Target, a TadE-like domain-containing protein from Pedococcus bigeumensis: MLLMLIGGVIDFGNLYYNQLILSNAARDGVRLIASNSTASPAWTQAYIQQRITNSASPIVVSSAATSWTCTSGSSVTVTVTRSTAFKWTVLGMVPGLPTPTPTGKVQIACS

Starting design, a 73-residue minibinder: LIEKLKAAIEELKNAKTKDEIISAFIKTTYLLAEYIDEINDADDDESEEEPLEELKEVLEEFTEAVLEIIANQ

This is the structural model for those sequences.
């Protein structure tokens, strides 16, 4: 009983940490895209993706966006996911418990 | 779903027998896992800040409930 309770706190703490990091990495990505005008781009897709990857370190991530530049009147969504699937450490022993997929997803409106 | 999660944590805080503790704990873990998936599937607002703040508060309450149970053992 005691080990399950402590393990639950650790696993959900780790889950929260993953969700927070991925969300923050996606937010960093959209902040760069917001300043990356389509008419005169300051950054390449590769540079923005590298910044997202650095922001999420040590979590190894993959990123995608609807656009890597901003056009006035459009919106952009950045999605950051783990390169390796999230897994429970202790709660995996619970039969039928779903394994969540922490994902950073942030959208902005271009101005 | 957050309302169900908060109710399950209250059940955990009020649990007095080992059977009640185990039942409330399993319910809470199941609902927490579902809540994370709901955050990632929901596309409300342009930000995840409000759902993450609620999740943080729920995890703090869950942790307090667990620590209180441990202290009473």
């Amino acid at each position: 009983m005691l080990l399950m309770l402590i393990g639950g706190v650790i696993d959900f703490g780790n889950l929260y940490y993953n969700q927070l990091i991925l969300s923050n990495a996606a937010r960093d990505g959209v902040r760069l895209i917001a300043s990356n005008s389509t008419a005169s781009p300051a950054w390449t897709q590769a540079y923005i993706q590298q910044r997202i990857t650095n922001s999420a370190s040590p979590i190894v991530v993959s990123s995608a966006a609807t656009s890597w530049t901003c056009t006035s009147g459009s919106s952009v969504t950045v999605t950051v996911t783990r390169s390796t699937a999230f897994k429970w450490t202790v709660l995996g022993m619970v039969p039928g418990l779903p394994t969540p997929t922490p994902t950073g997803k942030v959208q902005i409106a271009c101005s | 779903l957050i309302e169900k999660l908060k109710a399950a944590i209250e059940e955990l805080k009020n649990a007095k027998t080992k059977d009640e503790i185990i039942s409330a704990f399993i319910k809470t873990t199941y609902l927490l896992a579902e809540y994370i998936d709901e955050i990632n599937d929901a596309d409300d607002d342009e930000s995840e800040e409000e759902p993450l703040e609620e999740l943080k508060e729920v995890l703090e309450e869950f942790t307090e409930a667990v620590l209180e149970i441990i202290a009473n053992q």

The site ran along a largely nonpolar helical face of the target, from M1 past F12 and Y16 to the polar Q19 and S23. Beside it lay L91 and a proline-rich loop leading into a strand at K105. The binder met this surface with its second and third helices. All structures and binding outcomes here were computed, and none was measured.

## Step 1: I21→L

The binder's I21, in helix 2, rested against the target's M1 and L5. The I21→L variant was predicted to be affinity-neutral. Leucine only grazed L5, while binder T29 picked up target L97, so the small changes may have offset each other. The starting design remained the parent, the best design so far.

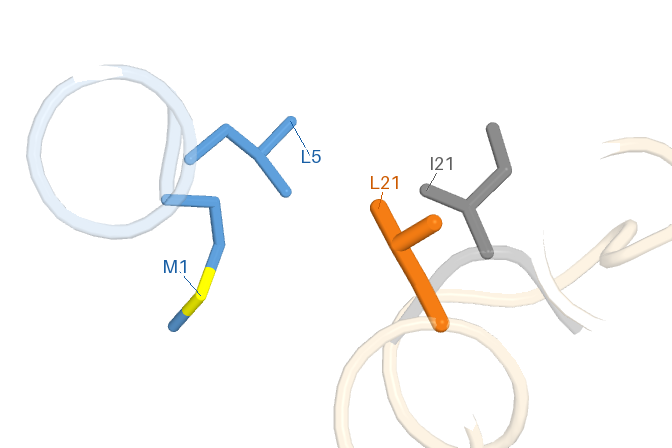
I21→L beside target M1 and L5, with the old side chain gray, the new one orange and target residues blue. The close-ups each come from a single predicted structure, whose polar contacts are dashed; a bond that most other predictions lack is treated as absent in the text.

## Step 2: D43→Y + E49→D

The binder's loop residue D43 brushed target Q107, and E49 in helix 3 brushed R27. Relative to the parent, predicted binding was about unchanged. Y43 stayed peripheral and D49 formed a salt bridge with R27, but binder E48 lost its hydrogen bond to S23, perhaps cancelling any gain. Neither substitution was kept.

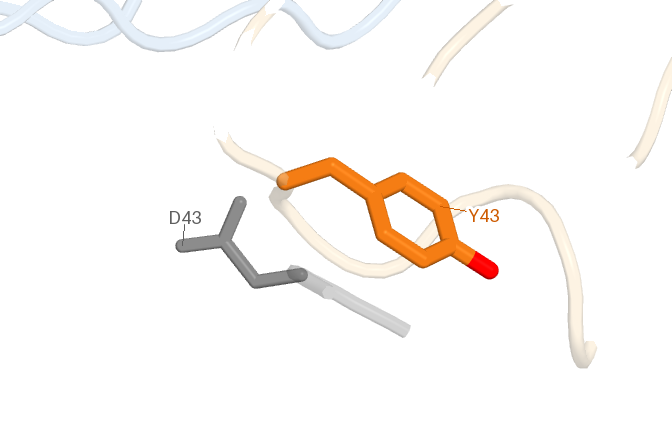
D43→Y, with the old binder laid onto the new pose and no target residue near enough to draw.

## Step 3: Y30→F

In helix 2, Y30 lay against L97 and P98 of the target's loop. Introduced into this binder, Y30→F was a predicted improvement. Phenylalanine kept those partners and added G96, while binder E48 gained contact with K105. This nonpolar patch probably suited a ring without a hydroxyl, which is costly to bury unpaired. The variant became the parent.

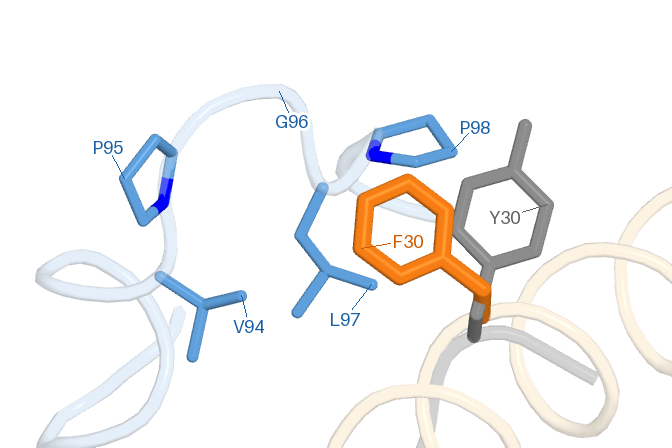
Y30→F beside the target loop from V94 to P98.

## Step 4: F25→P + F30→A + Q73→R

Binder F25 sat among target M4, L5, G8 and L91, F30 covered G96 to P98, and the terminal Q73 skimmed M1 and L2. Together, the substitutions were expected to make binding far weaker. No reliable complex emerged, and the set was dropped. Removing both rings and putting proline inside a helix were plausible causes, though their effects could not be separated.

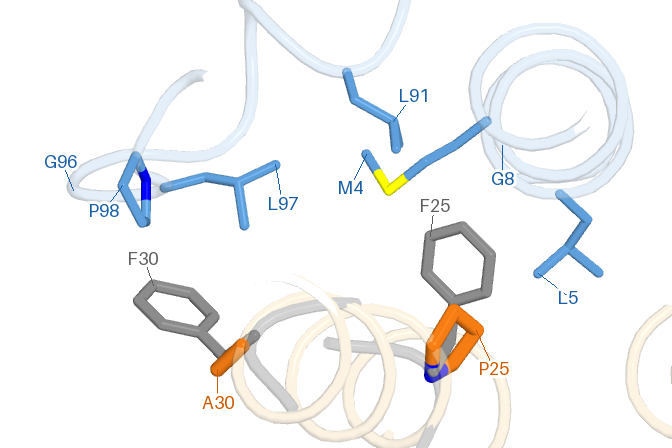
F25→P + F30→A laid onto the parent's pose, with target M4, L5, G8, L91 and G96 to P98.

## Step 5: L32→K

L32, in binder helix 2, leaned on the target's F12. The L32→K variant sharply reduced predicted affinity and had no dependable placement on the target. Lysine likely brought a charge into a greasy part of the interface with nothing to compensate it. Leucine stayed.

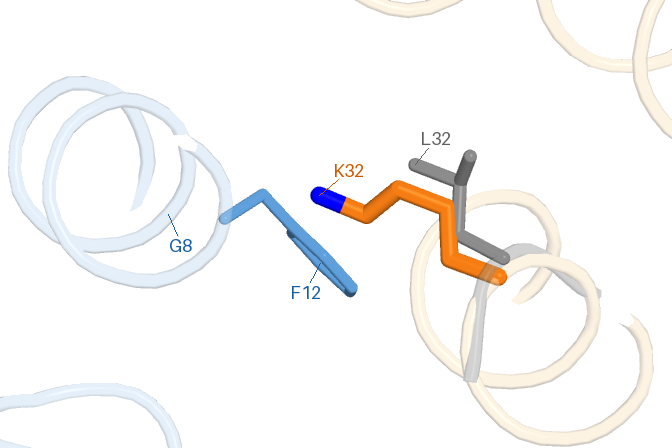
L32→K laid onto the parent's pose, near target G8 and F12.

## Step 6: F25→Y

This substitution added a hydroxyl to the binder ring that touched target M4, L5, G8 and L91. Modelled binding held roughly level. Tyrosine kept M4 and L5 and hydrogen-bonded to the M4 backbone, but gave up G8 and L91. The new bond may have made up for the lost packing. The parent kept F25.

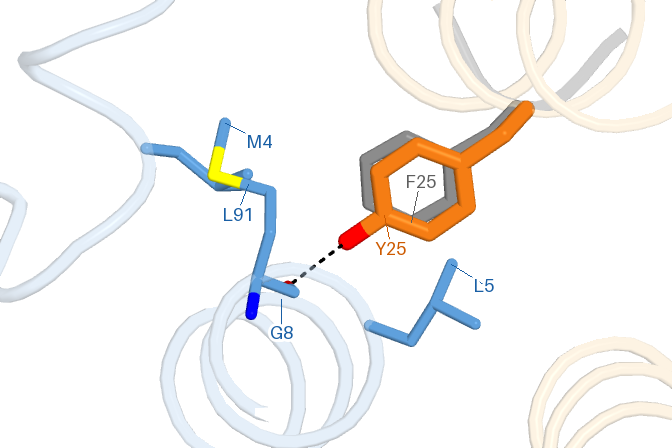
F25→Y among target M4, L5, G8 and L91.

## Step 7: D37→E + L52→F

Binder D37, in helix 2, touched target P100, and L52, in helix 3, touched Q19. The pair was a large setback for predicted binding and was discarded. With no trustworthy structure, the cause remained open. Phenylalanine may have crowded the target helix, but the longer glutamate could also have contributed.

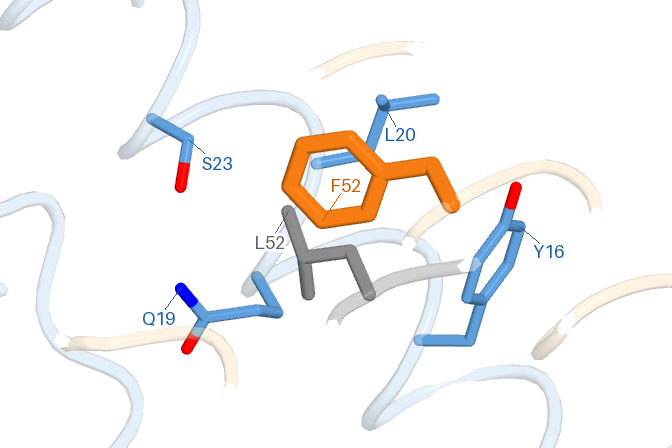
L52→F near target Y16, Q19, L20 and S23.

## Step 8: I36→L + N40→T

In helix 2, I36 nestled among target F12, L15 and P100. N40 hydrogen-bonded to Q19 and the backbone of T101 and T103, and lay against P102. There was reason to expect much weaker binding from this pair, and the complex could not be modelled with confidence. Threonine probably could not reproduce the amide's network, although leucine's different shape may also have mattered. Both original residues stayed.

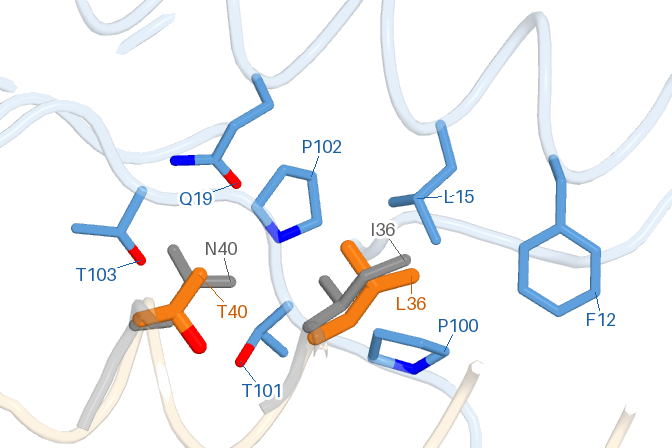
I36→L + N40→T laid onto the parent's pose, with target F12, L15, Q19 and P100 to T103.

## Step 9: F25→V

Here valine replaced the binder ring between target M4, L5, G8 and L91. The variant lost much of its predicted affinity, gave no convincing bound arrangement and was set aside. Since tyrosine had been tolerated, the position seemed to need a large ring to fill the space by the tiny G8. Valine is also a poorer helix former.

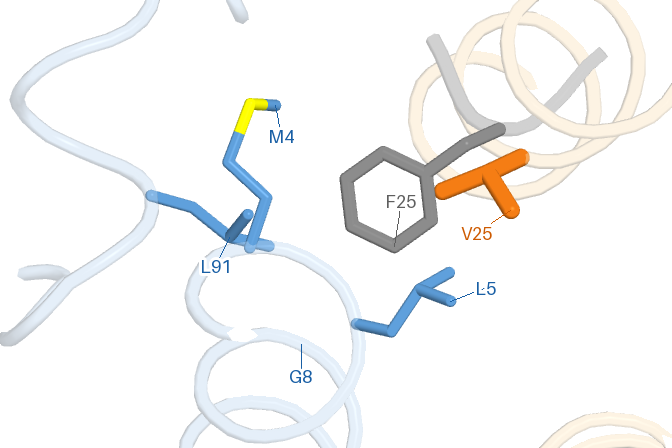
F25→V with target M4, L5, G8 and L91.

## Step 10: I26→M

The binder's I26, in helix 2, contacted V94 in the target's loop. Relative to the parent, computed binding deteriorated. Methionine still reached V94, while binder A33 gained P100 and E48 lost K105. These shifts did not clearly explain the result, and isoleucine was retained.

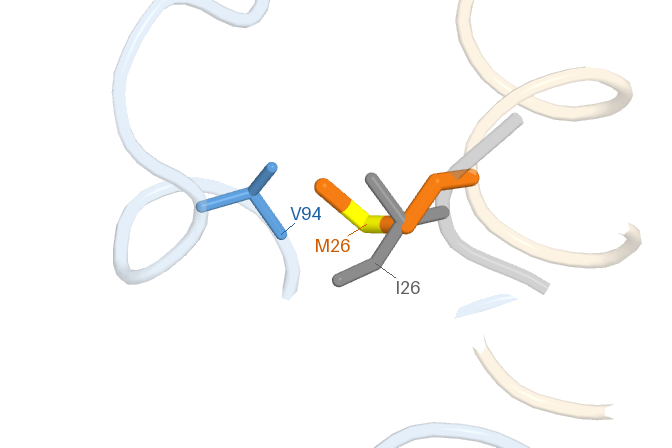
I26→M next to target V94.

## Step 11: E48→Y

E48, in binder helix 3, hydrogen-bonded to target S23 and the K105 backbone, and also lay along K105. E48→Y was a predicted setback and was not kept. Tyrosine bonded to Q19, S23 and the T103 backbone, but K105 dropped away, and binder I36 lost F12. The bulky ring may have gained its polar partners at the expense of the surrounding fit.

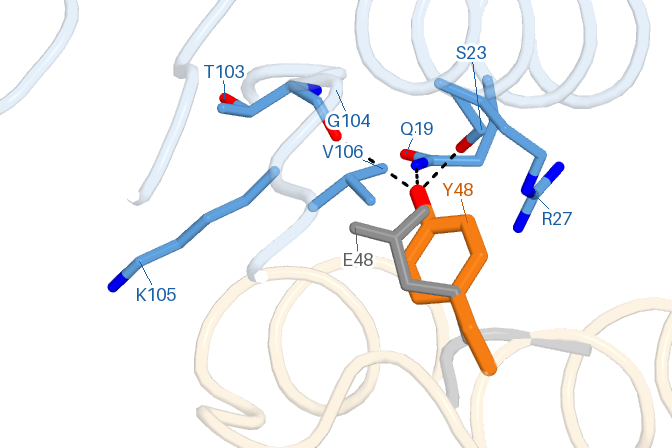
E48→Y with target Q19, S23, R27 and T103 to V106.

## Step 12: F25→R + E48→D

These substitutions changed the binder ring beside target M4, L5, G8 and L91, and the glutamate linking S23 and K105. Binding was expected to be far weaker, and no credible complex was obtained. Arginine in a nonpolar hollow was the likelier culprit, though aspartate may also have fallen short of glutamate's partners. The parent stood.

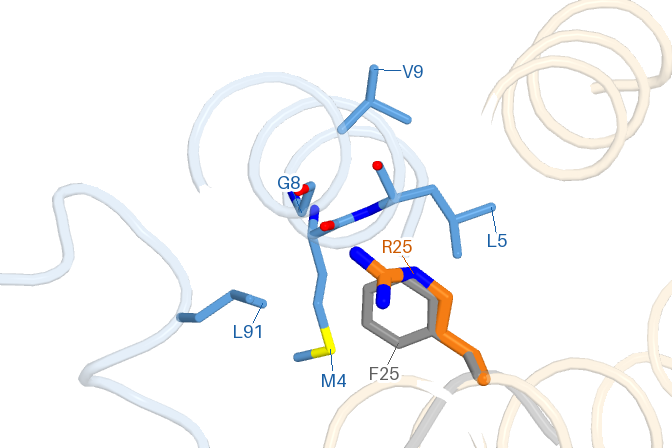
F25→R laid onto the parent's pose, among target M4, L5, G8, V9 and L91.

## Step 13: E48→H + I70→V

Binder E48 bridged target S23 and K105, while I70, late in helix 3, touched I6. The double variant enhanced predicted affinity and became the parent. H48 sat against T103 and K105, hydrogen-bonded to the T103 backbone and made a backbone-to-backbone bond with K105. Binder S47 gained a bond to the Q107 backbone, and V70 kept I6. Unlike tyrosine, histidine preserved the link to K105, so a closer fit along that strand may have helped, but neither substitution was tested alone.

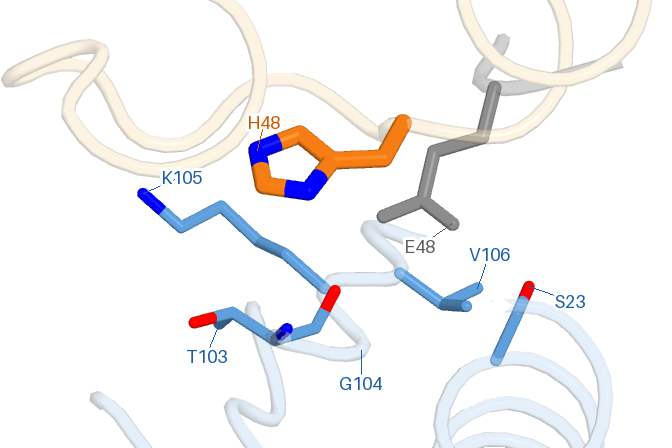
E48→H with target S23 and T103 to V106.

## Step 14: A42→S

A42, in a binder loop, hydrogen-bonded to target K105 through its own backbone. Predicted binding stayed about the same. Serine kept that bond, as suits an interaction that needs no particular side chain, although binder D44 lost its backbone bond to K105 and H48 its packing with T103. Alanine remained.

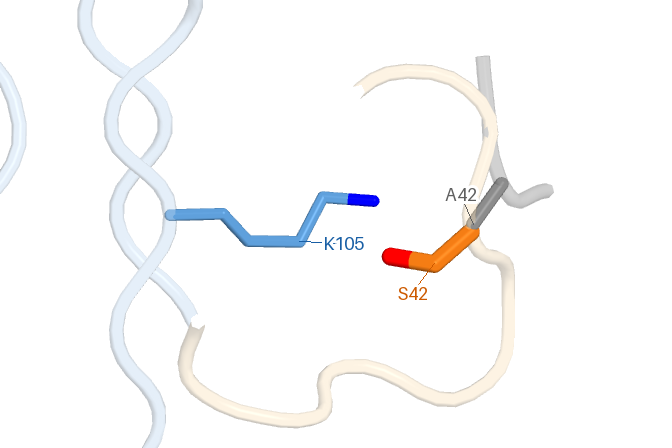
A42→S beside target K105.

## Step 15: L5→T + T29→V + K56→G

The binder's own L5, in helix 1, had no lasting target contact. T29, in helix 2, touched target F12 and L91, and K56, in helix 3, lay against Y16. The trio was an improvement for modelled binding and was carried forward.

T5 stayed off the interface, V29 kept both partners, and G56 only skimmed Y16. Binder E49 gained V106 and the L52 backbone bonded to Y16, while H48 lost its packing with T103. Trading threonine's hydroxyl for a methyl plausibly suited the nonpolar surroundings, and removing lysine may have let Y16 settle differently, but the credit could not be divided.

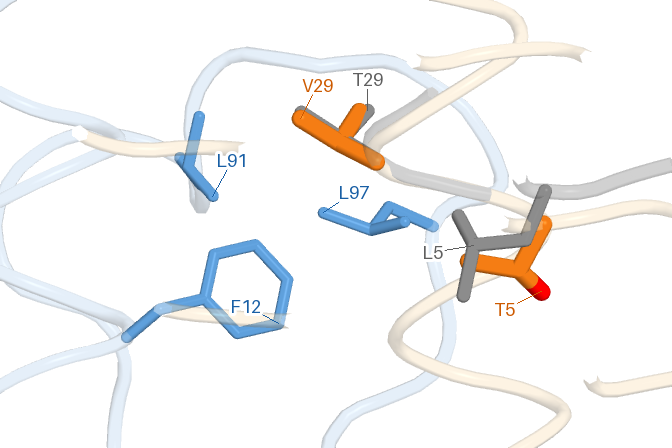
T29→V + L5→T, with target F12, L91 and L97.

## Step 16: I22→M

I22, in binder helix 2, touched the target's M1. There was reason to expect neither stronger nor weaker binding from I22→M. Methionine kept the same contact, suggesting that either nonpolar side chain served at this edge. The parent was unchanged.

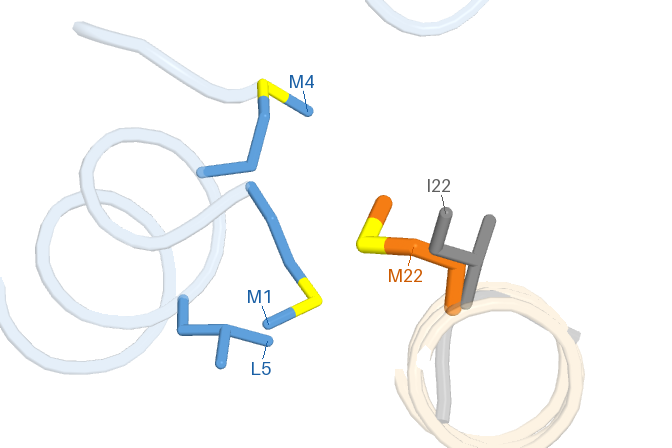
I22→M near target M1, M4 and L5.

## What this target wants

The best design came from step 15 and carried L5→T + T29→V + Y30→F + E48→H + K56→G + I70→V. It had a confidently modelled interface and was predicted to bind far better than the start.

Final design: LIEKTKAAIEELKNAKTKDEIISAFIKTVFLLAEYIDEINDADDDESHEEPLEELGEVLEEFTEAVLEIVANQ

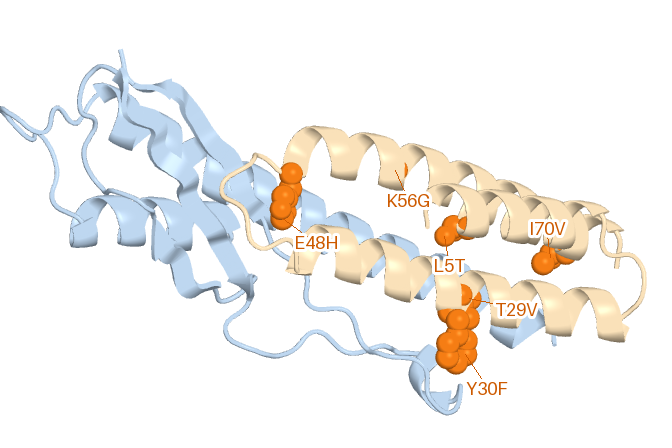
The final complex, with the target pale blue, the binder pale orange and side chains that differ from the start as orange spheres.

The predictions favored a nonpolar face on binder helix 2: a large aromatic at 25 against target M4, L5 and L91, phenylalanine at 30 on the G96 to P98 loop, and aliphatic residues at 29, 32 and 36 around F12. Isoleucine was preferred to methionine at 26. In helix 3, L55, L59, F62 and V66 covered the target from Y16 to L5, though none was varied.

At the polar end, the favored design used N40 to bond with Q19 and the target backbone, and H48 and the preceding loop to hold the strand around K105 and Q107. Support for V29, I36, N40 and H48 came only from combined substitutions.

The predictions argued against a charge at 32, a small side chain at 25 and tyrosine at 48. Proline or arginine at 25 and phenylalanine at 52 were also suspect, though never isolated. Conservative changes at 21, 22 and 42 made little computed difference, and an added hydrogen bond or salt bridge brought no predicted gain when it merely traded places with other contacts.